Q: The site on this target, a DinB family protein from a Chloroflexota bacterium, is a helical surface where leucines and alanines lie among charged side chains, many of them acidic. How does a nanobody cover the greasy parts without burying a charge that has no partner?

A: That depends on which side chain meets which patch. The structures and binding effects here all come from computation, with no measurement behind them.

Q: The target sequence is: MYPLPVTAAPTAAALDERLTRLAEAREALLDALEGLDQARFVRRPPDPAAEGDRRWSIREVLWHVADSDRCWRGWIEGALRGEGVTRFHGVRRPAHLNTLPQLIESLEEQRAATLALLGGLDEDADLTTRRPTPSHDRSVLEALDHLTSHDREHAEQIAALAALPPGEER

The starting nanobody is: QVQLQESGGGLVQAGGSLRLSCAASGNISSFIIRGWYRQAPGKEREFVAGIIRSATKYADSVKGRFTISRDNAKNTVYLQMNSLKPEDTAVYYCAAGYTYLIPKYWGQGTQVTVSS

A model of the two together, with the target as the first chain:
């Protein structure tokens, strides 16, 4: 007769690790914003042939990050109910959200909601079953890994945009 | 709106122990990163310890001596401080937020004084 395990579920430790990585990635993103003035915040890269997210100002990047957080949080809620979706529906930046402090507030609001969801999960929450996403199937843990990478990639993008010399913006 | 209140500070001899408490009220559920910081007179505020759920992080100067923990039912975070040294003398602040190094909310602070 083998004794029953008395240790905590491994997925709880895995969630804690992901939450730590997510916080560190957000710090990198916020660090990239330090010292920006409004002009640098709204200018676009100079290359008129750039496409997609390469055309974005830092303001557009921050809205995208906030809106992505909202979309992935919705996906996570569904995945915990056994659902998946293959398409996200982004929301345009509201016309009144224009300044760096306002966009930071938007980031904080969306991330706070995501962390509240994750911080309230039971030990038996299903964090490992893969479900459809817009790209490939992911578990909740893998979606958090994606959000972590997403913040770090956009932190690098923001740093590059902030470093553009004066007079190169459009 | 979040309010944080520290307690448990005081005067202690070197080598002694103290336990700080930080009670939270308000809509704290979204600020799952809780931490302790300290500021000695004339110095910058510095990170001491932080916690997400059960994952912990410590400043090098306190590793092995200090332990952060939490009681979610009471919305309270603790800092157990052992083997205290005079250089641990500071006002200790608890904090809550979304990152370890950039907290959103701060308590008013509690004094810890370690005499030689």
């Amino acid at each position: 007769m083998y004794p029953l395990p008395v240790t905590a579920a491994p997925t709880a430790a895995a969630l804690d690790e992901r939450l730590t990585r997510l916080a560190e990635a957000r710090e990198a993103l916020l660090d990239a914003l330090e010292g920006l003035d409004q002009a640098r915040f709204v200018r676009r890269p100079p290359d008129p042939a750039a496409e997609g997210d390469r055309r974005w100002s830092i303001r557009e990047v921050l809205w995208h990050v906030a809106d992505s957080d909202r979309c992935w949080r919705g996906w996570i809620e569904g995945a915990l109910r056994g659902e998946g979706v293959t398409r996200f529906h982004g929301v345009r930046r509201p016309a009144h959200l224009n300044t760096l402090p306002q966009l930071i507030e938007s980031l904080e609001e969306q991330r706070a909601a995501t962390l509240a969801l994750l911080g309230g999960l039971d030990e038996d929450a299903d964090l490992t079953t893969r479900r459809p996403t817009p790209s490939h199937d992911r578990s909740v843990l893998e979606a958090l890994d994606h959000l972590t990478s997403h913040d770090r990639e956009h932190a690098e993008q923001i740093a590059a945009l902030a470093a553009l010399p004066p007079g190169e913006e459009r | 709106q979040v309010q944080l209140q520290e307690s448990g500070g005081g005067l202690v001899q070197a080598g002694g122990s103290l336990r700080l408490s930080c009670a939270a009220s308000g809509n704290i559920s979204s600020f799952i990163i809780r931490g302790w910081y300290r500021q000695a007179p004339g110095k910058e505020r510095e990170f001491v310890a932080g916690i997400i759920r059960s994952a912990t992080k410590y400043a090098d100067s306190v590793k092995g001596r200090f332990t952060i923990s939490r009681d979610n039912a009471k919305n309270t975070v603790y800092l157990q401080m052992n083997s205290l040294k005079p250089e641990d003398t500071a006002v200790y602040y608890c904090a809550a937020g979304y990152t370890y190094l950039i907290p959103k909310y701060w308590g008013q602070g509690t004094q810890v004084t370690v005499s030689s």

Numbering runs sequentially along each chain, without an antibody scheme. In the first step, histidine goes in place of the binder's Tyr100, in CDR3, whose backbone hydrogen-bonds to target Glu27. Is binding lost?

A: Yes, predicted binding declines sharply, and no reliable complex emerges. Histidine has the same backbone to offer, so the trouble probably lies in its smaller, more polar ring. The starting design remains the running best.

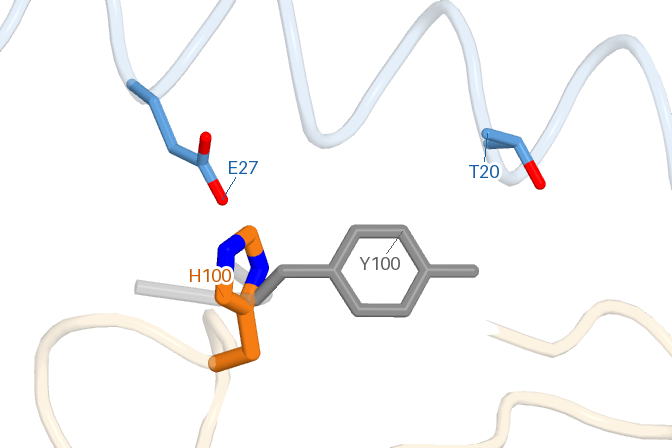
Histidine in place of Tyr100, with the old side chain gray, the new one orange, and target residues Thr20 and Glu27 blue. The close-ups each come from a single predicted structure, whose polar contacts are dashed; the text follows the consensus of the predictions, so the two can differ.

Q: In CDR2, Ser54 hydrogen-bonds to target Asp16. Does histidine in place of Ser54 make the nanobody a weaker binder?

A: No, modelled binding is about the same. The histidine only grazes Asp16, which suggests that the serine's hydrogen bond is dispensable. With nothing gained, the serine stays.

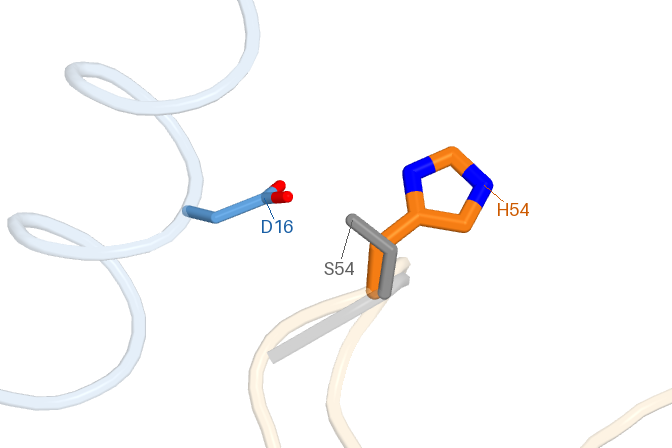
Histidine in place of Ser54, beside target Asp16.

Q: Back at Tyr100, with its backbone bond to target Glu27, is arginine in its place a neutral change?

A: No, it is predicted to be highly detrimental, and the nanobody has no dependable placement. A positive charge might seem suited to an acidic neighbor, but a flexible, charged chain is apparently a poor substitute for this ring.

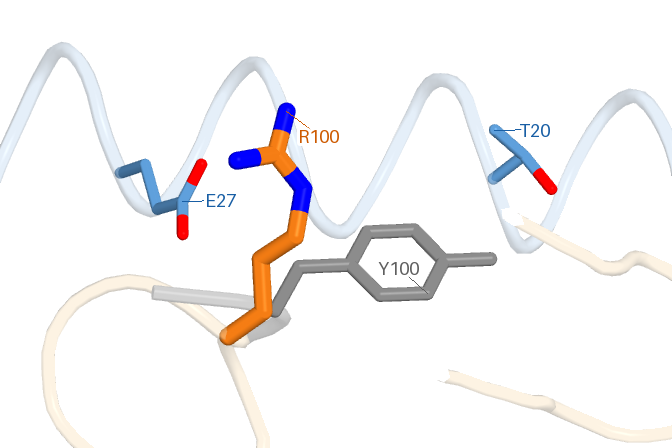
Arginine in place of Tyr100, laid onto the earlier pose, with target Thr20 and Glu27.

Q: Ile33, in CDR1, just brushes target Ala23. Does arginine in place of Ile33 weaken binding?

A: Yes, greatly, in a prediction that leaves the binding mode uncertain. So slight a contact doesn't explain the loss. Perhaps there is no room for a long, charged side chain, or the isoleucine supports the binder's own loops.

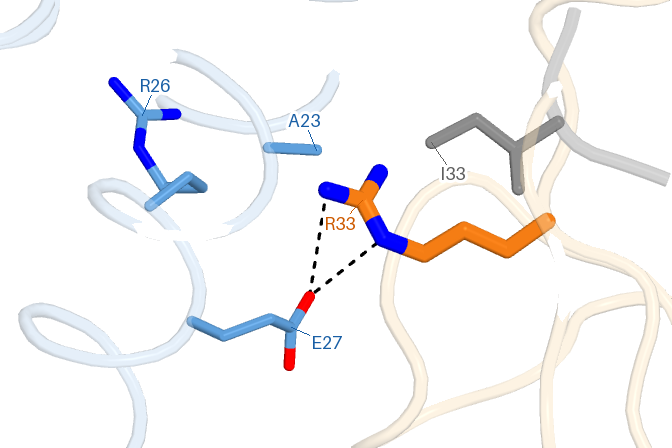
Arginine in place of Ile33, with target Ala23, Arg26 and Glu27.

Q: Ile52, in CDR2, rests against target Leu19. Is threonine in place of Ile52 harmful or helpful?

A: Very harmful, apparently, as the prediction settles on no convincing complex. Threonine keeps the branched shape but is shorter and carries a hydroxyl, so it probably covers the leucine poorly.

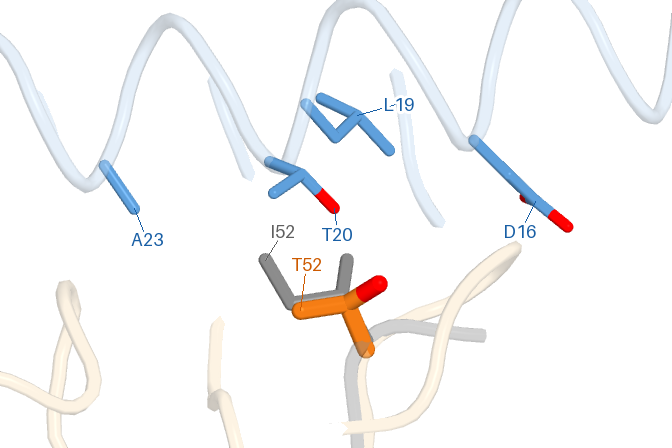
Threonine in place of Ile52, laid onto the earlier pose, with target Asp16, Leu19, Thr20 and Ala23.

Q: Lys104, in CDR3, forms a salt bridge with target Glu108. What is the expected affinity change with glutamine in place of Lys104?

A: A large predicted decrease, with no trustworthy pose. Glutamine can donate hydrogen bonds but has no charge, which suggests that the ion pair itself matters.

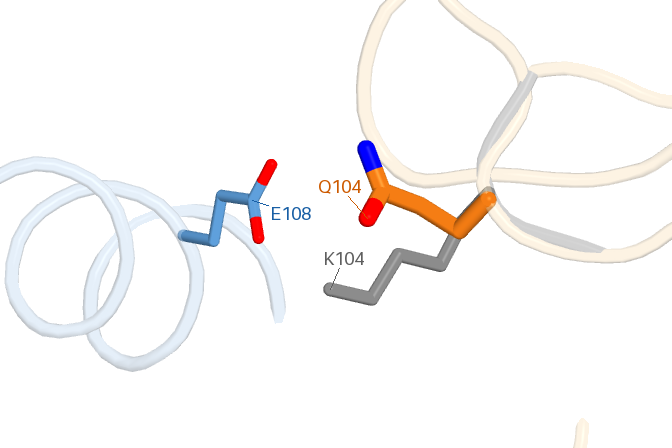
Glutamine in place of Lys104, laid onto the earlier pose, with target Glu108.

Q: Is binding lost with lysine in place of Ile52, the residue lying against target Leu19?

A: Yes, computed binding falls steeply, and the pose becomes unreliable. Lysine has a hydrocarbon stem, but it brings a charge to a greasy contact. As with threonine, polarity seems unwelcome here.

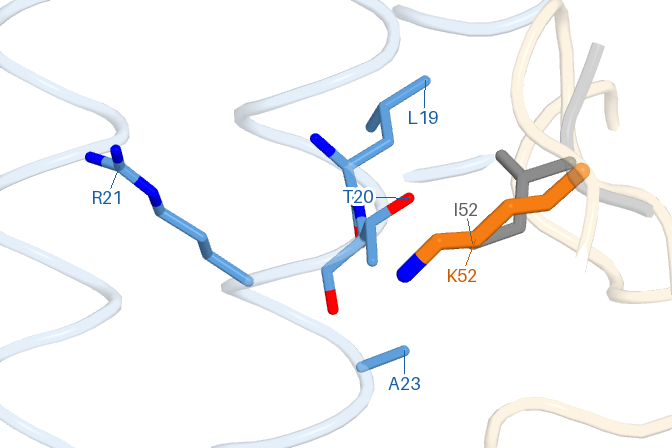
Lysine in place of Ile52, laid onto the earlier pose, with target Leu19, Thr20, Arg21 and Ala23.

Q: Arg53, in CDR2, lies along target Leu15, Asp16 and Leu19 and makes a salt bridge with that aspartate. Does tyrosine in place of Arg53 make a weaker binder?

A: Yes, a much weaker one by prediction, with no well-defined complex. Arginine can lay its stem on the leucines while its tip pairs with the acid. Tyrosine offers hydrophobic surface but no charge, and its rigid ring may also fit badly.

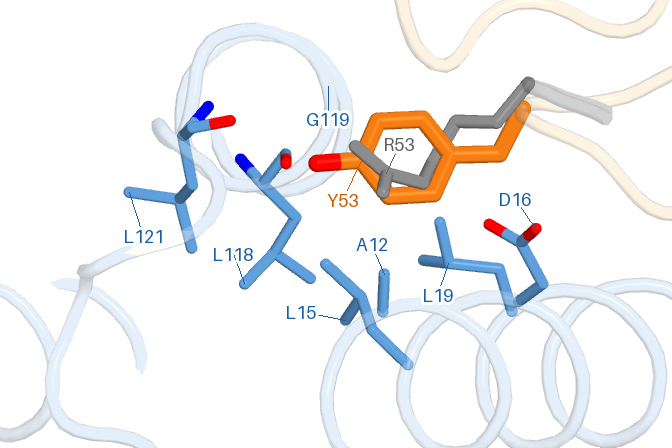
Tyrosine in place of Arg53, laid onto the earlier pose, with target residues including Leu15, Asp16 and Leu19.

Q: Is phenylalanine in place of Tyr100, whose backbone bonds to target Glu27, a neutral change?

A: No, it is predicted to be beneficial. The backbone bond remains, and the ring now sits against target Thr20 and Ala23. Only a hydroxyl has gone, so a wholly nonpolar ring probably settles more easily on their methyl groups, which also fits the histidine and arginine results. The Phe100 design becomes the running best.

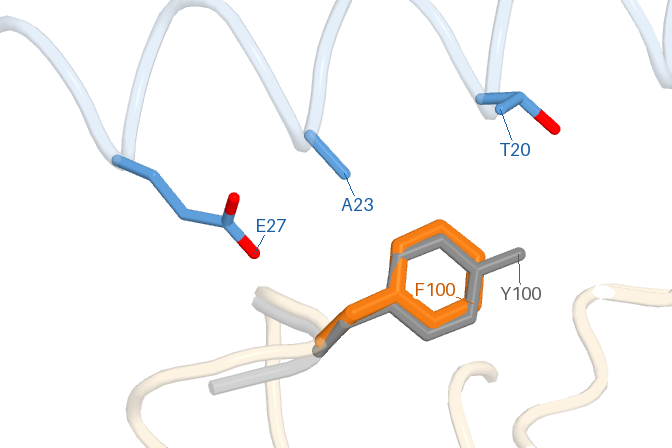
Phenylalanine in place of Tyr100, with target Thr20, Ala23 and Glu27.

Q: In that design, Lys57 of CDR2 forms a salt bridge with target Glu24. Does alanine in place of Lys57 weaken binding?

A: Yes, severely, according to the prediction, which cannot place the nanobody with confidence. Alanine has neither the reach nor the charge to pair with Glu24, so this bridge appears to be an important anchor.

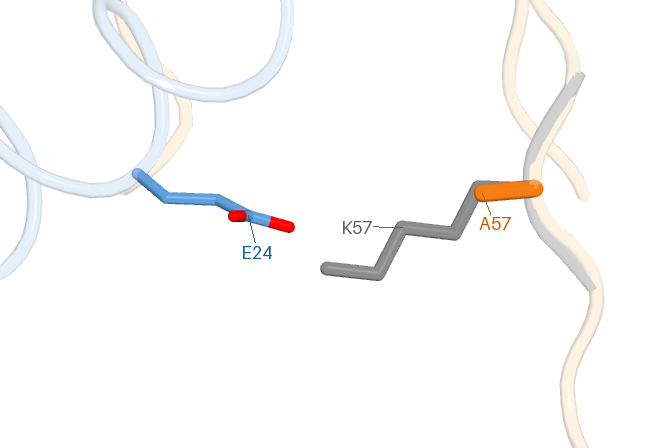
Alanine in place of Lys57, laid onto the earlier pose, with target Glu24.

Q: Tyr98, in CDR3, presses on target Glu108, Ala112 and Leu115. Is serine in place of Tyr98 harmful or helpful?

A: Helpful, apparently: predicted binding improves. The serine only skims target Ala23, Arg111, Ala112 and Leu115, while the binder's Arg53 gains a contact with target Gly119. Removing a bulky ring may let the nanobody seat itself better, though the contacts alone don't establish that. The running best now carries both Ser98 and Phe100.

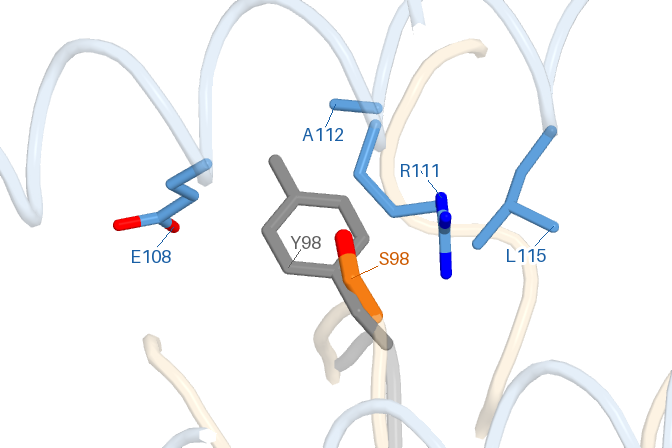
Serine in place of Tyr98, with target Glu108, Arg111, Ala112 and Leu115.

Q: Phe100 covers target Thr20 and Ala23 and keeps the backbone bond to Glu27. What affinity change is expected with asparagine in place of Phe100?

A: A large computed decrease, and no credible pose. A short polar amide probably cannot cover that patch as the ring does. Like histidine and arginine, it points to a need for nonpolar bulk.

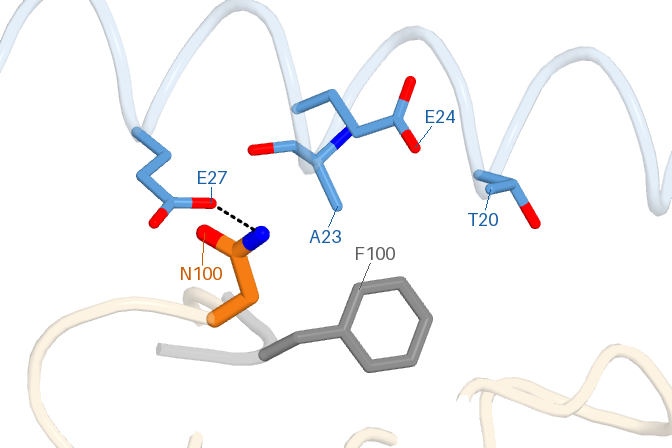
Asparagine in place of Phe100, with target Thr20, Ala23, Glu24 and Glu27.

Q: Is binding lost with glutamine in place of Ile52, which still leans on target Leu19?

A: Yes, predicted binding drops heavily, and the arrangement of the complex is uncertain. Threonine, lysine and glutamine differ in size and charge but are all polar, so the likely common cost is the hydrophobic contact with Leu19.

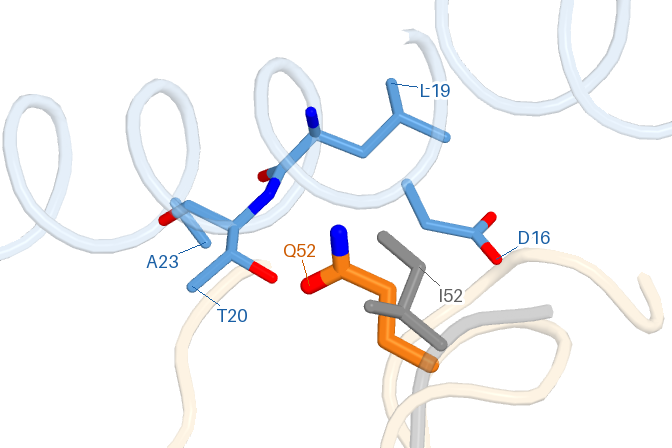
Glutamine in place of Ile52, with target Asp16, Leu19, Thr20 and Ala23.

Q: Ile102, in CDR3, nestles against target Leu30. Does leucine in place of Ile102 make a weaker binder?

A: No, modelled binding is essentially unchanged. Leucine meets Leu30 too, so this contact seems to accept either branching pattern in a hydrocarbon of the same size. The running best keeps its isoleucine.

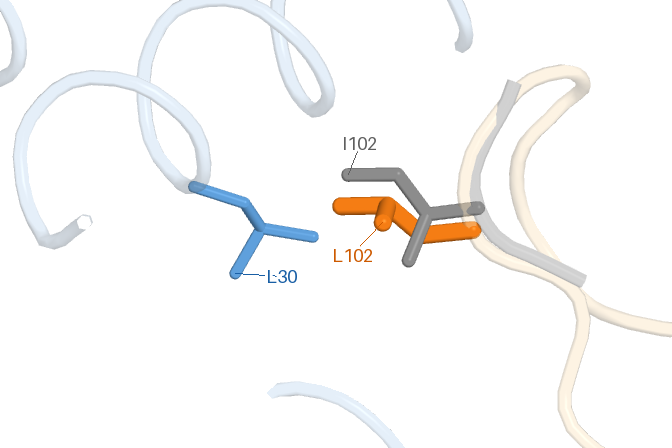
Leucine in place of Ile102, with target Leu30.

Q: Ser98 makes only glancing contact with target Ala23, Arg111, Ala112 and Leu115. Is proline in place of Ser98 a neutral change?

A: No, the prediction makes it strongly detrimental. Proline does lie against target Glu108, but it restricts the backbone and removes an amide hydrogen, which may distort CDR3. Tyrosine also touches Glu108 and does less well than serine, so more contact here is evidently no guarantee of a gain.

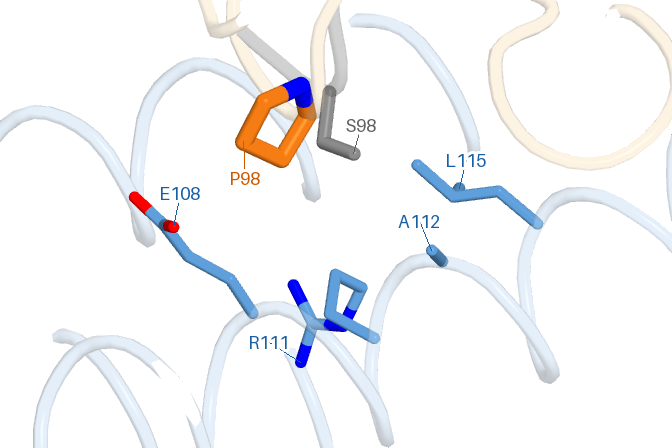
Proline in place of Ser98, with target Glu108, Arg111, Ala112 and Leu115.

Q: Next door, Thr99 fits against target Arg26 and Glu27. Does serine in place of Thr99 weaken binding?

A: Yes, predicted binding is far weaker. The serine gives up that packing and merely grazes target Leu30. Elsewhere, the binder's Arg53 loses target Gly119, and Phe100 loses target Thr20. Threonine's extra methyl group probably helps seat the loop, with effects across the interface.

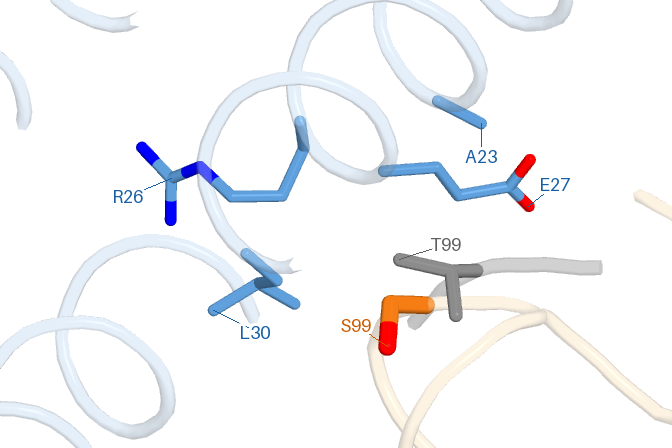
Serine in place of Thr99, with target Ala23, Arg26, Glu27 and Leu30.

Q: Is tyrosine in place of Lys57, the salt-bridge partner of target Glu24, harmful or helpful?

A: Very harmful, going by the prediction. The tyrosine hydrogen-bonds to target Thr20 and rests on it, and the binder's Ile32 reaches target Gly119. But the salt bridge is gone, Arg53 loses Gly119, and Phe100 comes off both Thr20 and Ala23. The ring may compete with Phe100 for space, although the alanine result suggests that losing the lysine is costly in itself.

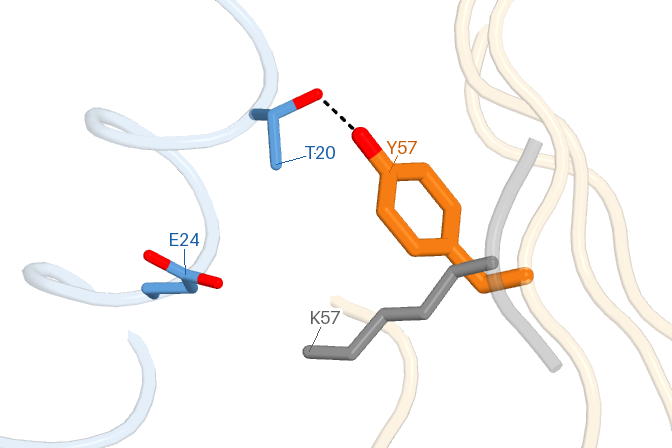
Tyrosine in place of Lys57, with target Thr20 and Glu24.

Q: Which design comes out best overall?

A: The one with two mutations, phenylalanine in place of Tyr100 and serine in place of Tyr98. Its predicted binding is far better than that of the start, and its interface is modelled with confidence.

Its sequence is: QVQLQESGGGLVQAGGSLRLSCAASGNISSFIIRGWYRQAPGKEREFVAGIIRSATKYADSVKGRFTISRDNAKNTVYLQMNSLKPEDTAVYYCAAGSTFLIPKYWGQGTQVTVSS

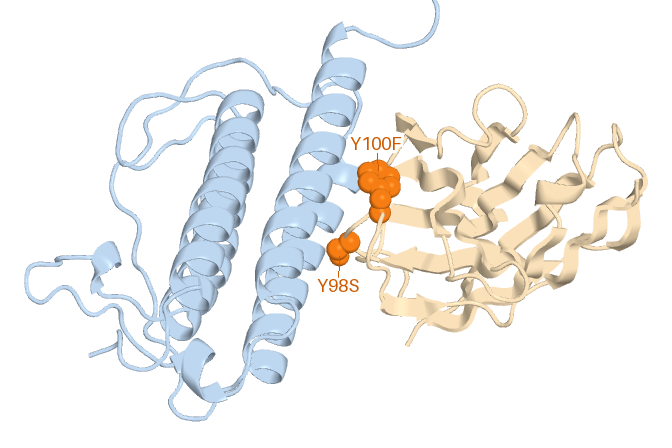
The whole final complex, with the target pale blue, the binder pale orange, and the side chains that differ from the start as orange spheres.

Q: So what does this target want from a binder?

A: The predictions favor nonpolar packing combined with well-placed positive charges. The binder's Arg53, Lys57 and Lys104 pair with target Asp16, Glu24 and Glu108, respectively, and each uncharged replacement tried fares badly.

For packing, they favor hydrophobic Ile52 on target Leu19, phenylalanine at 100 over target Thr20 and Ala23, and isoleucine or leucine at 102 on target Leu30. Thr99 is preferred with its methyl group, against target Arg26 and Glu27, while the backbones of binder residues 100 and 101 hydrogen-bond to Glu27. Ile32 covers target Leu115, though no step tests it. Position 98 does best with small serine, and position 54 accepts serine or histidine.

The predictions argue against polar or charged side chains at 52 and 100, arginine at 33, proline at 98, and trading a salt bridge for new contacts nearby.